Side-chain changes in a minibinder against a SWIM domain protein

The target is the zinc finger SWIM domain-containing protein 7 homolog from Dictyosteliales.

Target sequence: MATTINTSNKNTVKLLDILKIIFENNKTNTISEETLLSLYYIFDQTIFASLELIDKELITKYVFQPSNRYFYVVEGRKGAKYMCLIQGDYCSCPSFNFSVLLKSDSVYCKHQISSILAEIISNVKVIEFDDSEYQSQILSIESLSFKTPTHKFQQK

Starting binder sequence: NKRLKEYSKYLEELIDQGPSEEESKEALKELRKRGMSYKNAFYLYIIFEDYLQGKLSPEETKEKIQKFFKKLEQ

Folding the sequences together gives this model.
């Protein structure tokens, strides 16, 4: 064991991990209506918000070569952009970060769900970059994450 | 718009025929192929699931379909 970690966090099943398992086991570019309904019972109205992001084609995958590192960029309102690190279980959006501050047991946002769903159904735009651009692209996206009003303000 | 009214009429007529689960899925997949958004197709799928489970009468199902498409026309 390289690090002593709080075992309570490792024993908690995160709801987003269900999506990651479906994605990892998915051998088709489709998701059945039955599976989507099951996800709806888990994530409720967030599923509809996630599907809307896919419908509006607001999700882009940034892939960096030759390392094959990647993250998703999800477009928000008024030029905002959010970065989702699926393997790091992180999103730069206000909703995700506020949930972390509240120490919620199941921290996720529509941007993470939408990015995974878009990958499952092969409906994601891809832009390739050189690895030397990795840090500059992260900084660029994060600077755009804090320029919008919080969506918790119930603005739509 | 005229296309949304055609979709509503098509689904309402399908309900009148007493569709199976597979017939219902195929109809919604066809509308998806014709450009219906993932969000809207999934919403309609939930309505059809309620019908197939006996939670909605044919008339209640058609009313929900009509209201859904009327809202989209707004």
């Amino acid at each position: 064991m390289a690090t002593t970690i709080n075992t309570s966090n490792k024993n908690t099943v995160k709801l987003l991990d269900i999506l990651k398992i479906i994605f990892e086991n998915n051998k088709t570019n489709t998701i059945s209506e039955e599976t989507l309904l099951s996800l709806y019972y888990i994530f409720d109205q967030t599923i509809f918000a996630s599907l809307e992001l896919i419908d509006k084609e607001l999700i882009t995958k940034y892939v960096f070569q030759p390392s094959n590192r990647y993250f998703y960029v999800v477009e928000g309102r008024k030029g905002a952009k959010y970065m989702c690190l699926i393997q790091g279980d992180y999103c730069s959006c206000p909703s995700f970060n506020f949930s972390v501050l509240l120490k919620s047991d199941s921290v996720y946002c529509k941007h993470q769900i939408s990015s995974i769903l878009a990958e499952i159904i092969s409906n994601v735009k891809v832009i390739e970059f050189d690895d030397s651009e990795y840090q500059s692209q992260i900084l660029s996206i994060e600077s755009l994450s804090f320029k919008t009003p919080t969506h918790k303000f119930q603005q739509k | 718009n005229k296309r949304l009214k055609e979709y509503s009429k098509y689904l309402e007529e399908l309900i009148d025929q007493g569709p199976s689960e597979e017939e219902s899925k195929e109809a919604l997949k066809e509308l998806r192929k014709r450009g219906m958004s993932y969000k809207n197709a999934f919403y309609l799928y939930i309505i059809f699931e309620d019908y197939l489970q006996g939670k909605l009468s044919p008339e209640e199902t058609k009313e929900k379909i009509q209201k859904f498409f009327k809202k989209l026309e707004q």

Structures and outcomes alike are computed, with each effect coming from a comparison of predicted complexes rather than from measurement.

Q: What does K39L/Y45F/L56P/T61S do to the starting binder?

A: Predicted binding is greatly reduced, and the variant has no reliable placement on the target. Leucine cannot keep the salt bridge from binder Lys39 to target Glu52, and binder Tyr45 loses its hydroxyl beside target Glu33 and Leu37. The other changes lie outside the interface, and none is tested alone. The starting binder remains the incumbent, the best design so far, on which each variant is built until one surpasses it.

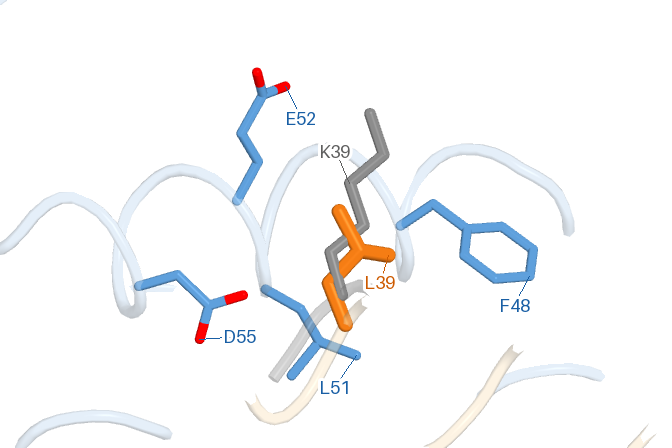
K39L is shown with target Phe48, Leu51, Glu52 and Asp55, with the old side chain gray, the new one orange and target residues blue. These views use one predicted model apiece and draw its polar contacts as dashes; the text follows the consensus of the predictions, so the two can differ.

Q: How does K25E/K29R/Y38N/F42W, spanning binder helices 2 and 3, fare?

A: It is predicted to bind far worse, with no dependable pose. Binder Phe42 normally sits among target Leu36, Leu37, Tyr40, Ile47, Phe48 and Leu51, where tryptophan may be too bulky. K25E also puts an acid where lysine pairs with target Glu34, and Y38N removes a ring lying against target Ile54, Asp55 and Ile121.

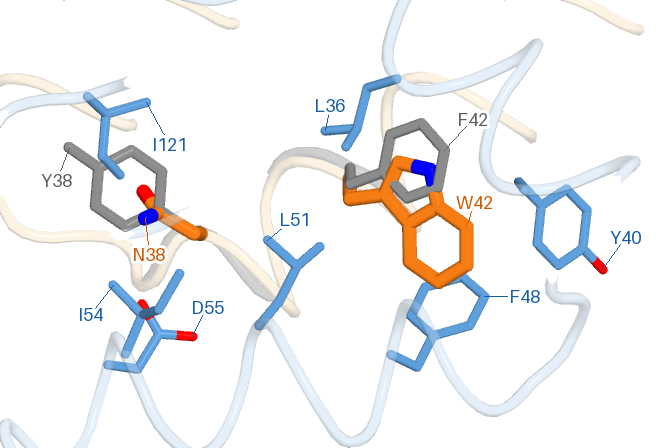
F42W and Y38N are laid onto the earlier pose, near target Leu36, Tyr40, Phe48, Leu51, Asp55 and Ile121.

Q: What follows from E21K/A41T?

A: Predicted binding is improved, and this variant becomes the incumbent. Binder Glu21 in helix 2 sits close to the like-charged target Glu34, whereas Lys21 forms a salt bridge with it. Position 41 makes no steady contact before or after, so turning repulsion into attraction is the likelier explanation, though the changes are not separated.

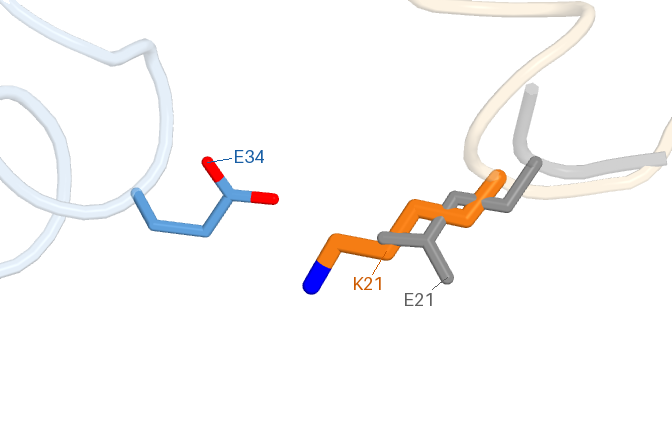
E21K is shown beside target Glu34.

Q: And K5R/K29R/E30K/Q53T?

A: The set is computed to be favorable and is carried forward whole. Binder Arg29 in helix 2 makes a salt bridge to target Glu33, which the lysine does not hold steadily, perhaps for lack of reach. The other changed positions have no steady target contact, and their share is unknown. Elsewhere, binder Tyr38 loses its packing against target Ile54 and Asp55.

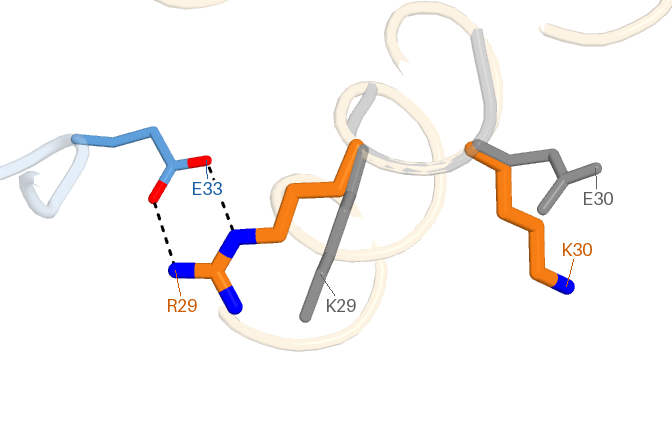
K29R and E30K are shown with target Glu33.

Q: What happens with the aromatic set K25F/Y38H/F42Y/E49F?

A: It is predicted to be harmful. Binder Phe25 gives up the salt bridge to target Glu34, and binder His38 lacks the tyrosine's contact with target Leu51. Binder Tyr42 keeps its neighbors and adds hydrogen bonding to the backbone of target Leu36 and Tyr40, while binder Phe49 still touches target Leu37. Any benefit there appears to be outweighed.

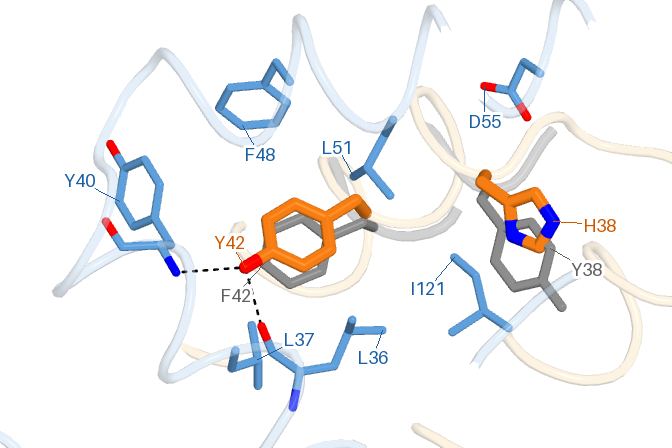
F42Y and Y38H appear among target Leu36, Tyr40, Phe48, Leu51, Asp55 and Ile121.

Q: How does K25H/Y43N compare with the incumbent?

A: Predicted binding is much reduced. Binder His25 touches target Glu34 without the lysine's salt bridge. In helix 3, binder Asn43 still meets target Phe48, but binder Ile46 no longer does. A small polar amide probably covers that aromatic ring less well than tyrosine.

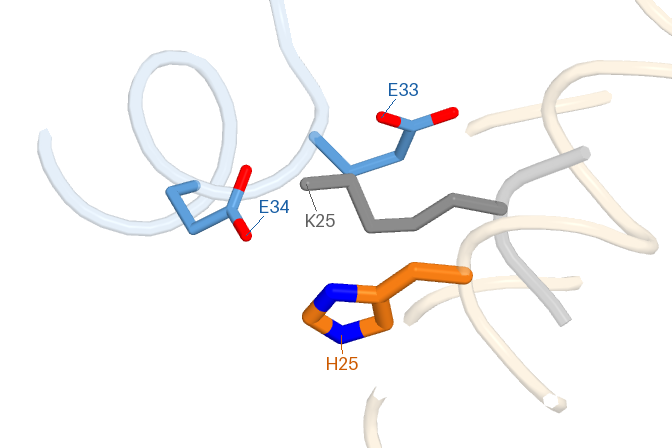
K25H is shown with target Glu33 and Glu34.

Q: What is the effect of S37V/Y43F?

A: The pair is computed to be strongly unfavorable, and the binder's position becomes uncertain. Binder Ser37, in the loop before helix 3, lies against target Asp55, a charged neighbor that may not suit a branched, nonpolar valine. Y43F keeps the ring that meets target Phe48 but removes its hydroxyl, so either change could be responsible.

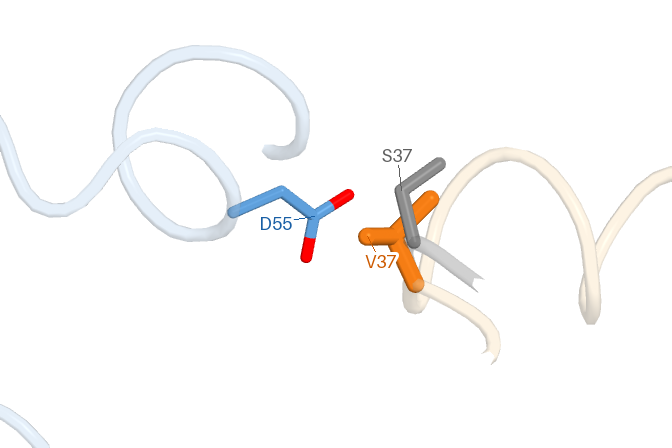
S37V is shown next to target Asp55.

Q: What about Y38W/K39I, at the start of helix 3?

A: Predicted binding is essentially unchanged, and the incumbent stays. Binder Trp38 trades target Leu51 for Ile31 and Leu36 while keeping Ile121. Binder Ile39 retains target Phe48 but loses the salt bridge to Glu52. Both keep their backbone hydrogen bonds to target Asp55, and the new nonpolar contact may offset the lost charge pair.

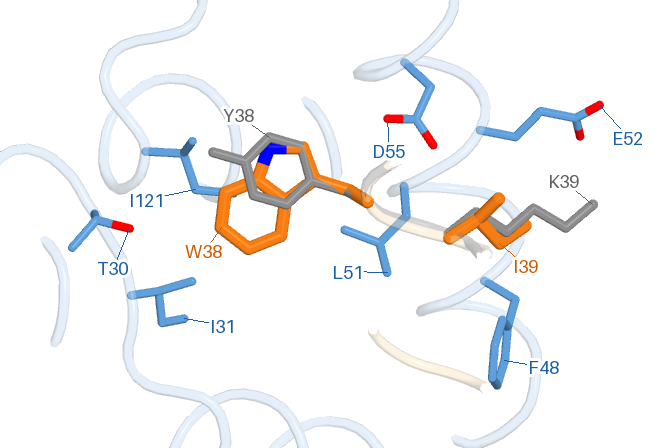
Y38W and K39I appear with target Ile31, Phe48, Leu51, Glu52, Asp55 and Ile121.

Q: What does Y38M do alone?

A: It is predicted to be helpful and joins the incumbent. Like the tyrosine, binder Met38 rests against target Leu51 and Ile121 and hydrogen bonds through its backbone to target Asp55. These contacts do not explain the gain, although a flexible nonpolar chain may fit the patch more comfortably.

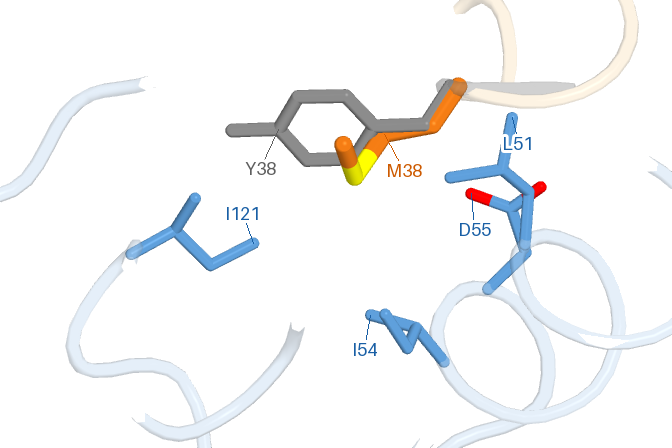
Y38M is shown with target Leu51, Ile54, Asp55 and Ile121.

Q: How does the binder respond to K25H/R29H/S37H/Y45R?

A: It is predicted to bind far worse, and no trustworthy pose emerges. Histidine is shorter than lysine or arginine and mostly neutral, so it probably cannot sustain the salt bridges to target Glu34 and Glu33. The variant also adds bulk beside target Asp55 and replaces the ring covering target Leu37 with a charged chain.

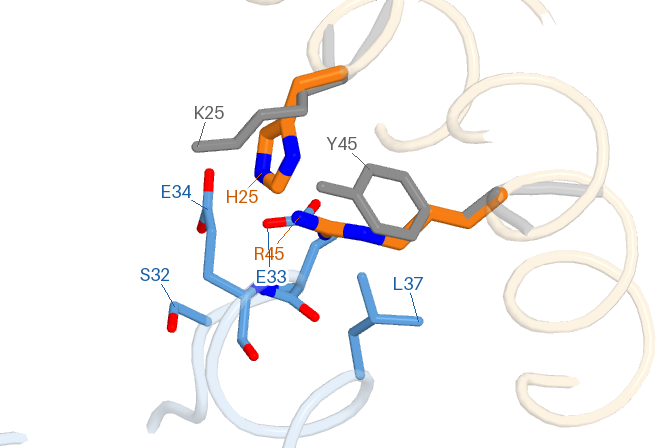
Y45R and K25H are laid onto the earlier pose, near target Ser32, Glu33, Glu34 and Leu37.

Q: Where does K39E/Y45H, within helix 3, lead?

A: Predicted binding is sharply reduced. Binder Glu39 keeps the backbone hydrogen bond but brings negative charge close to target Glu52 and Asp55, plausibly replacing attraction with repulsion. Binder His45 touches target Glu33 but loses the tyrosine's contact with target Leu37.

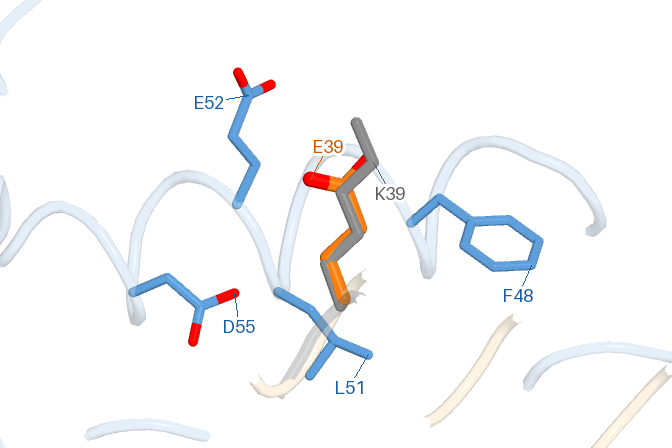
K39E is shown with target Phe48, Leu51, Glu52 and Asp55.

Q: What comes of M38I/F42L?

A: This variant is predicted to be very harmful. Binder Leu42 misses target Leu37 and Ile47, suggesting that it underfills the space the phenyl ring occupies. Binder Ile38 leaves target Ile121 and meets Ile31 and Leu36, and binder Lys21 loses its salt bridge to target Glu34, so the cost may be spread across the interface.

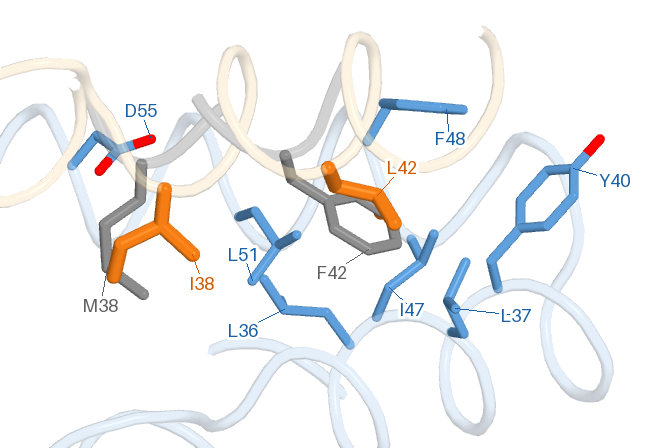
F42L and M38I appear among target Leu36, Leu37, Tyr40, Ile47, Phe48 and Leu51.

Q: What does K25E do by itself?

A: It is computed to be unfavorable. The salt bridge from binder position 25 to target Glu34 gives way to a close approach of like charges, and binder Arg29 also loses its bridge to target Glu33. This isolated change supports the idea that this face of helix 2 needs positive charge.

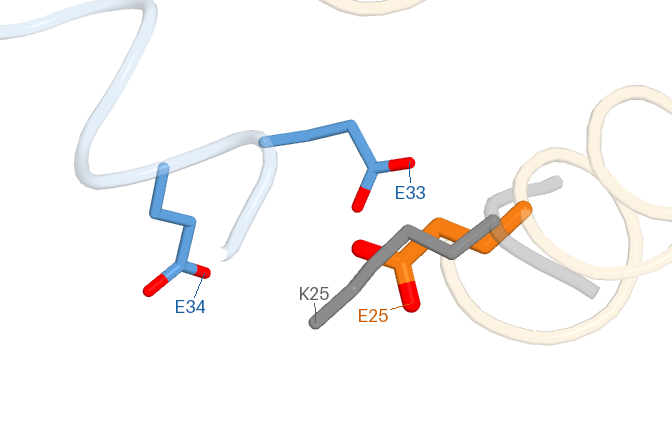
K25E is shown beside target Glu33 and Glu34.

Q: How does K39L/Y45K turn out?

A: Predicted binding is greatly reduced, leaving no reliable pose to inspect. Binder Leu39 cannot pair with target Glu52 as lysine does, and position 45 loses the ring that lies on target Glu33 and Leu37. Altering both of these helix 3 contacts may be more than the interface tolerates.

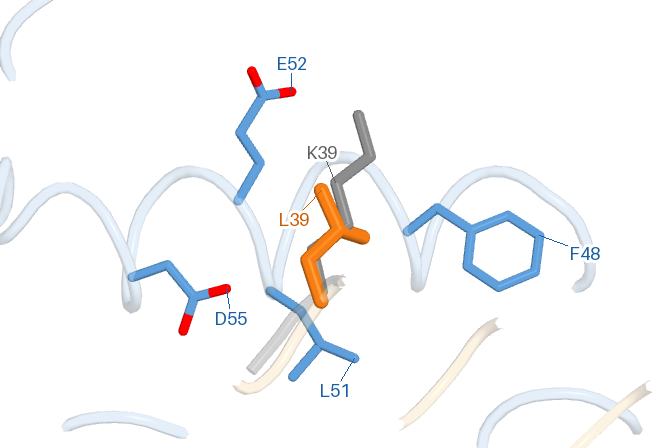
K39L appears with target Phe48, Leu51, Glu52 and Asp55.

Q: And the combination Y45K/I46V?

A: It is predicted to bind worse. Binder Lys45 gains a salt bridge to target Glu33, but binder Arg29 loses its own, so the acid seems merely to switch partners. The shorter binder Val46 keeps target Tyr40 and no longer reaches target Phe48.

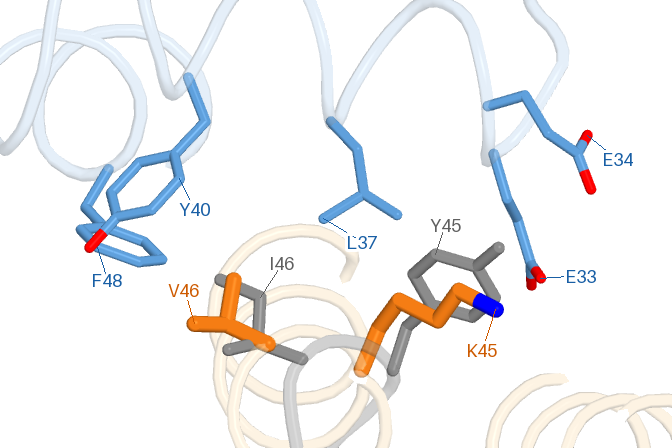
Y45K and I46V are shown with target Glu33, Leu37, Tyr40 and Phe48.

Q: What results from K21N/R29Q/K39L/E49L?

A: The set is computed to be highly unfavorable, and the binder cannot be placed with confidence. Neutral side chains replace those that form salt bridges to target Glu34, Glu33 and Glu52, a plausible cause. The effect of E49L, beside target Leu37, cannot be separated from theirs.

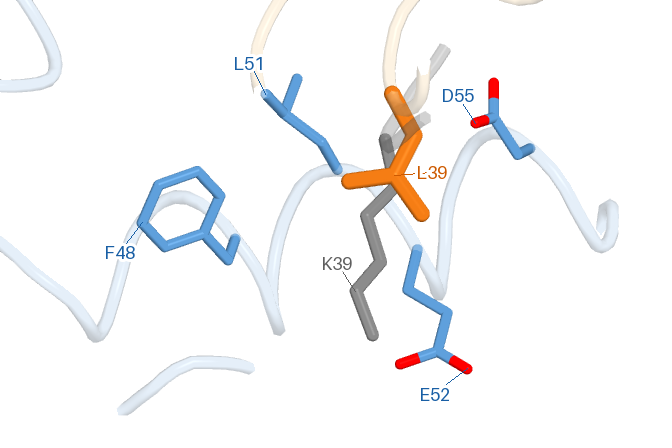
K39L is drawn near target Phe48, Leu51, Glu52 and Asp55.

Q: What does the charge-preserving K25R do?

A: Predicted binding is reduced. Binder Arg25 still forms the salt bridge to target Glu34 but lacks the lysine's contact with target Glu33, and binder Lys21 loses its packing against target Glu34. Side-chain shape therefore seems to matter here along with charge.

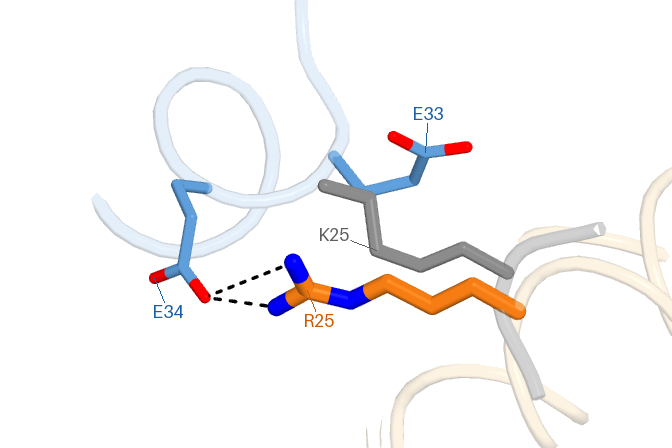
K25R is shown with target Glu33 and Glu34.

Q: How does R29K/K39M/Y45F/I46L fare?

A: Together these changes are predicted to be harmful. Binder Lys29 lets go of target Glu33, binder Met39 touches target Glu52 without a salt bridge, and binder Phe45 loses target Leu37. Binder Leu46 keeps target Tyr40 and Phe48. Much of the nonpolar contact survives, which suggests that the lost charge pairs contribute.

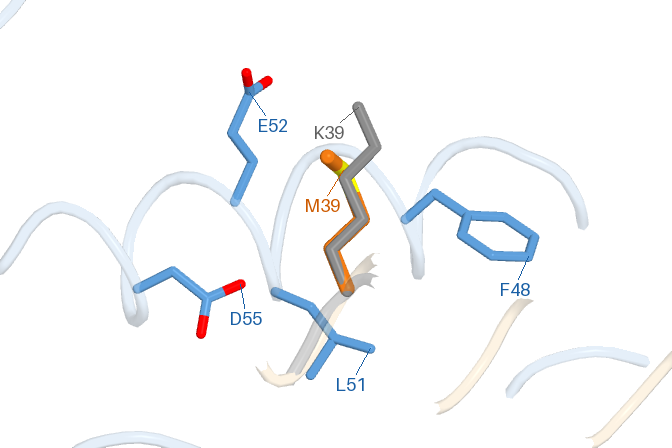
K39M appears with target Phe48, Leu51, Glu52 and Asp55.

Q: What is the effect of I46V/E49P?

A: The variant is predicted to bind much worse. Binder Val46 again falls short of target Phe48, and binder Pro49 loses the contact with target Leu37. Proline lacks a backbone amide hydrogen and may distort helix 3, which could also explain why binder Lys21 parts from target Glu34.

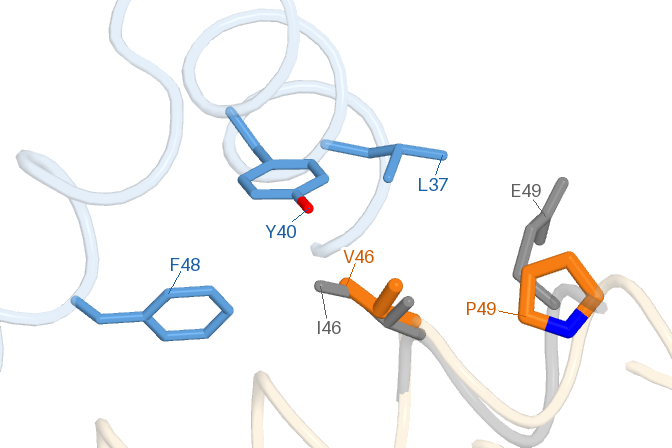
I46V and E49P are shown with target Leu37, Tyr40 and Phe48.

The best design overall carries K5R/E21K/K29R/E30K/Y38M/A41T/Q53T. It is predicted to bind far better than the start, with a confidently modelled interface.

Final binder sequence: NKRLREYSKYLEELIDQGPSKEESKEALRKLRKRGMSMKNTFYLYIIFEDYLTGKLSPEETKEKIQKFFKKLEQ

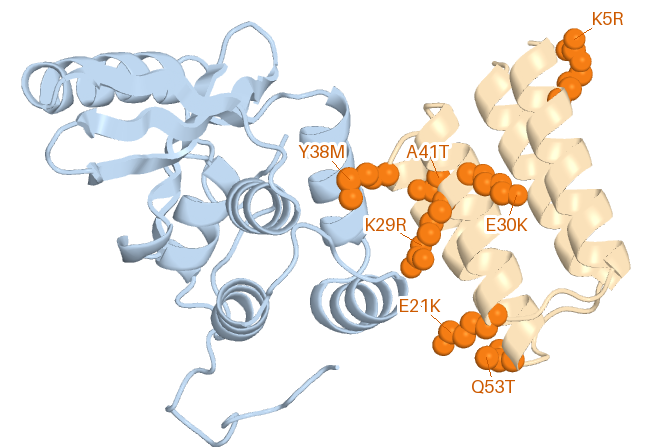
The whole final complex shows the target in pale blue and the binder in pale orange, with side chains that differ from the start as orange spheres.

The predictions favor a nonpolar face on binder helix 3, flanked by positive charge. At its center, binder Phe42 fills the patch formed by target Leu36, Leu37, Tyr40, Ile47, Phe48 and Leu51. Around it, the favored binder residues are methionine at 38 against target Leu51 and Ile121, tyrosine at 43 and isoleucine at 46 against target Phe48, and tyrosine at 45 against target Leu37. For the target's acids, the predictions favor binder Lys21 and Lys25 facing Glu34, binder Arg29 facing Glu33, and binder Lys39 facing Glu52, although isoleucine at 39 is tolerated alongside tryptophan at 38. Target Asp55 is met by the small binder Ser37 and the backbone of positions 38 and 39.

The predictions argue against acids at binder positions 21, 25 and 39, arginine at 25, resizing Phe42, shrinking positions 43 or 46, enlarging Ser37, and placing proline in helix 3. Only the preferences at 25 and 38 rest on single changes, so the others are inferences from combinations.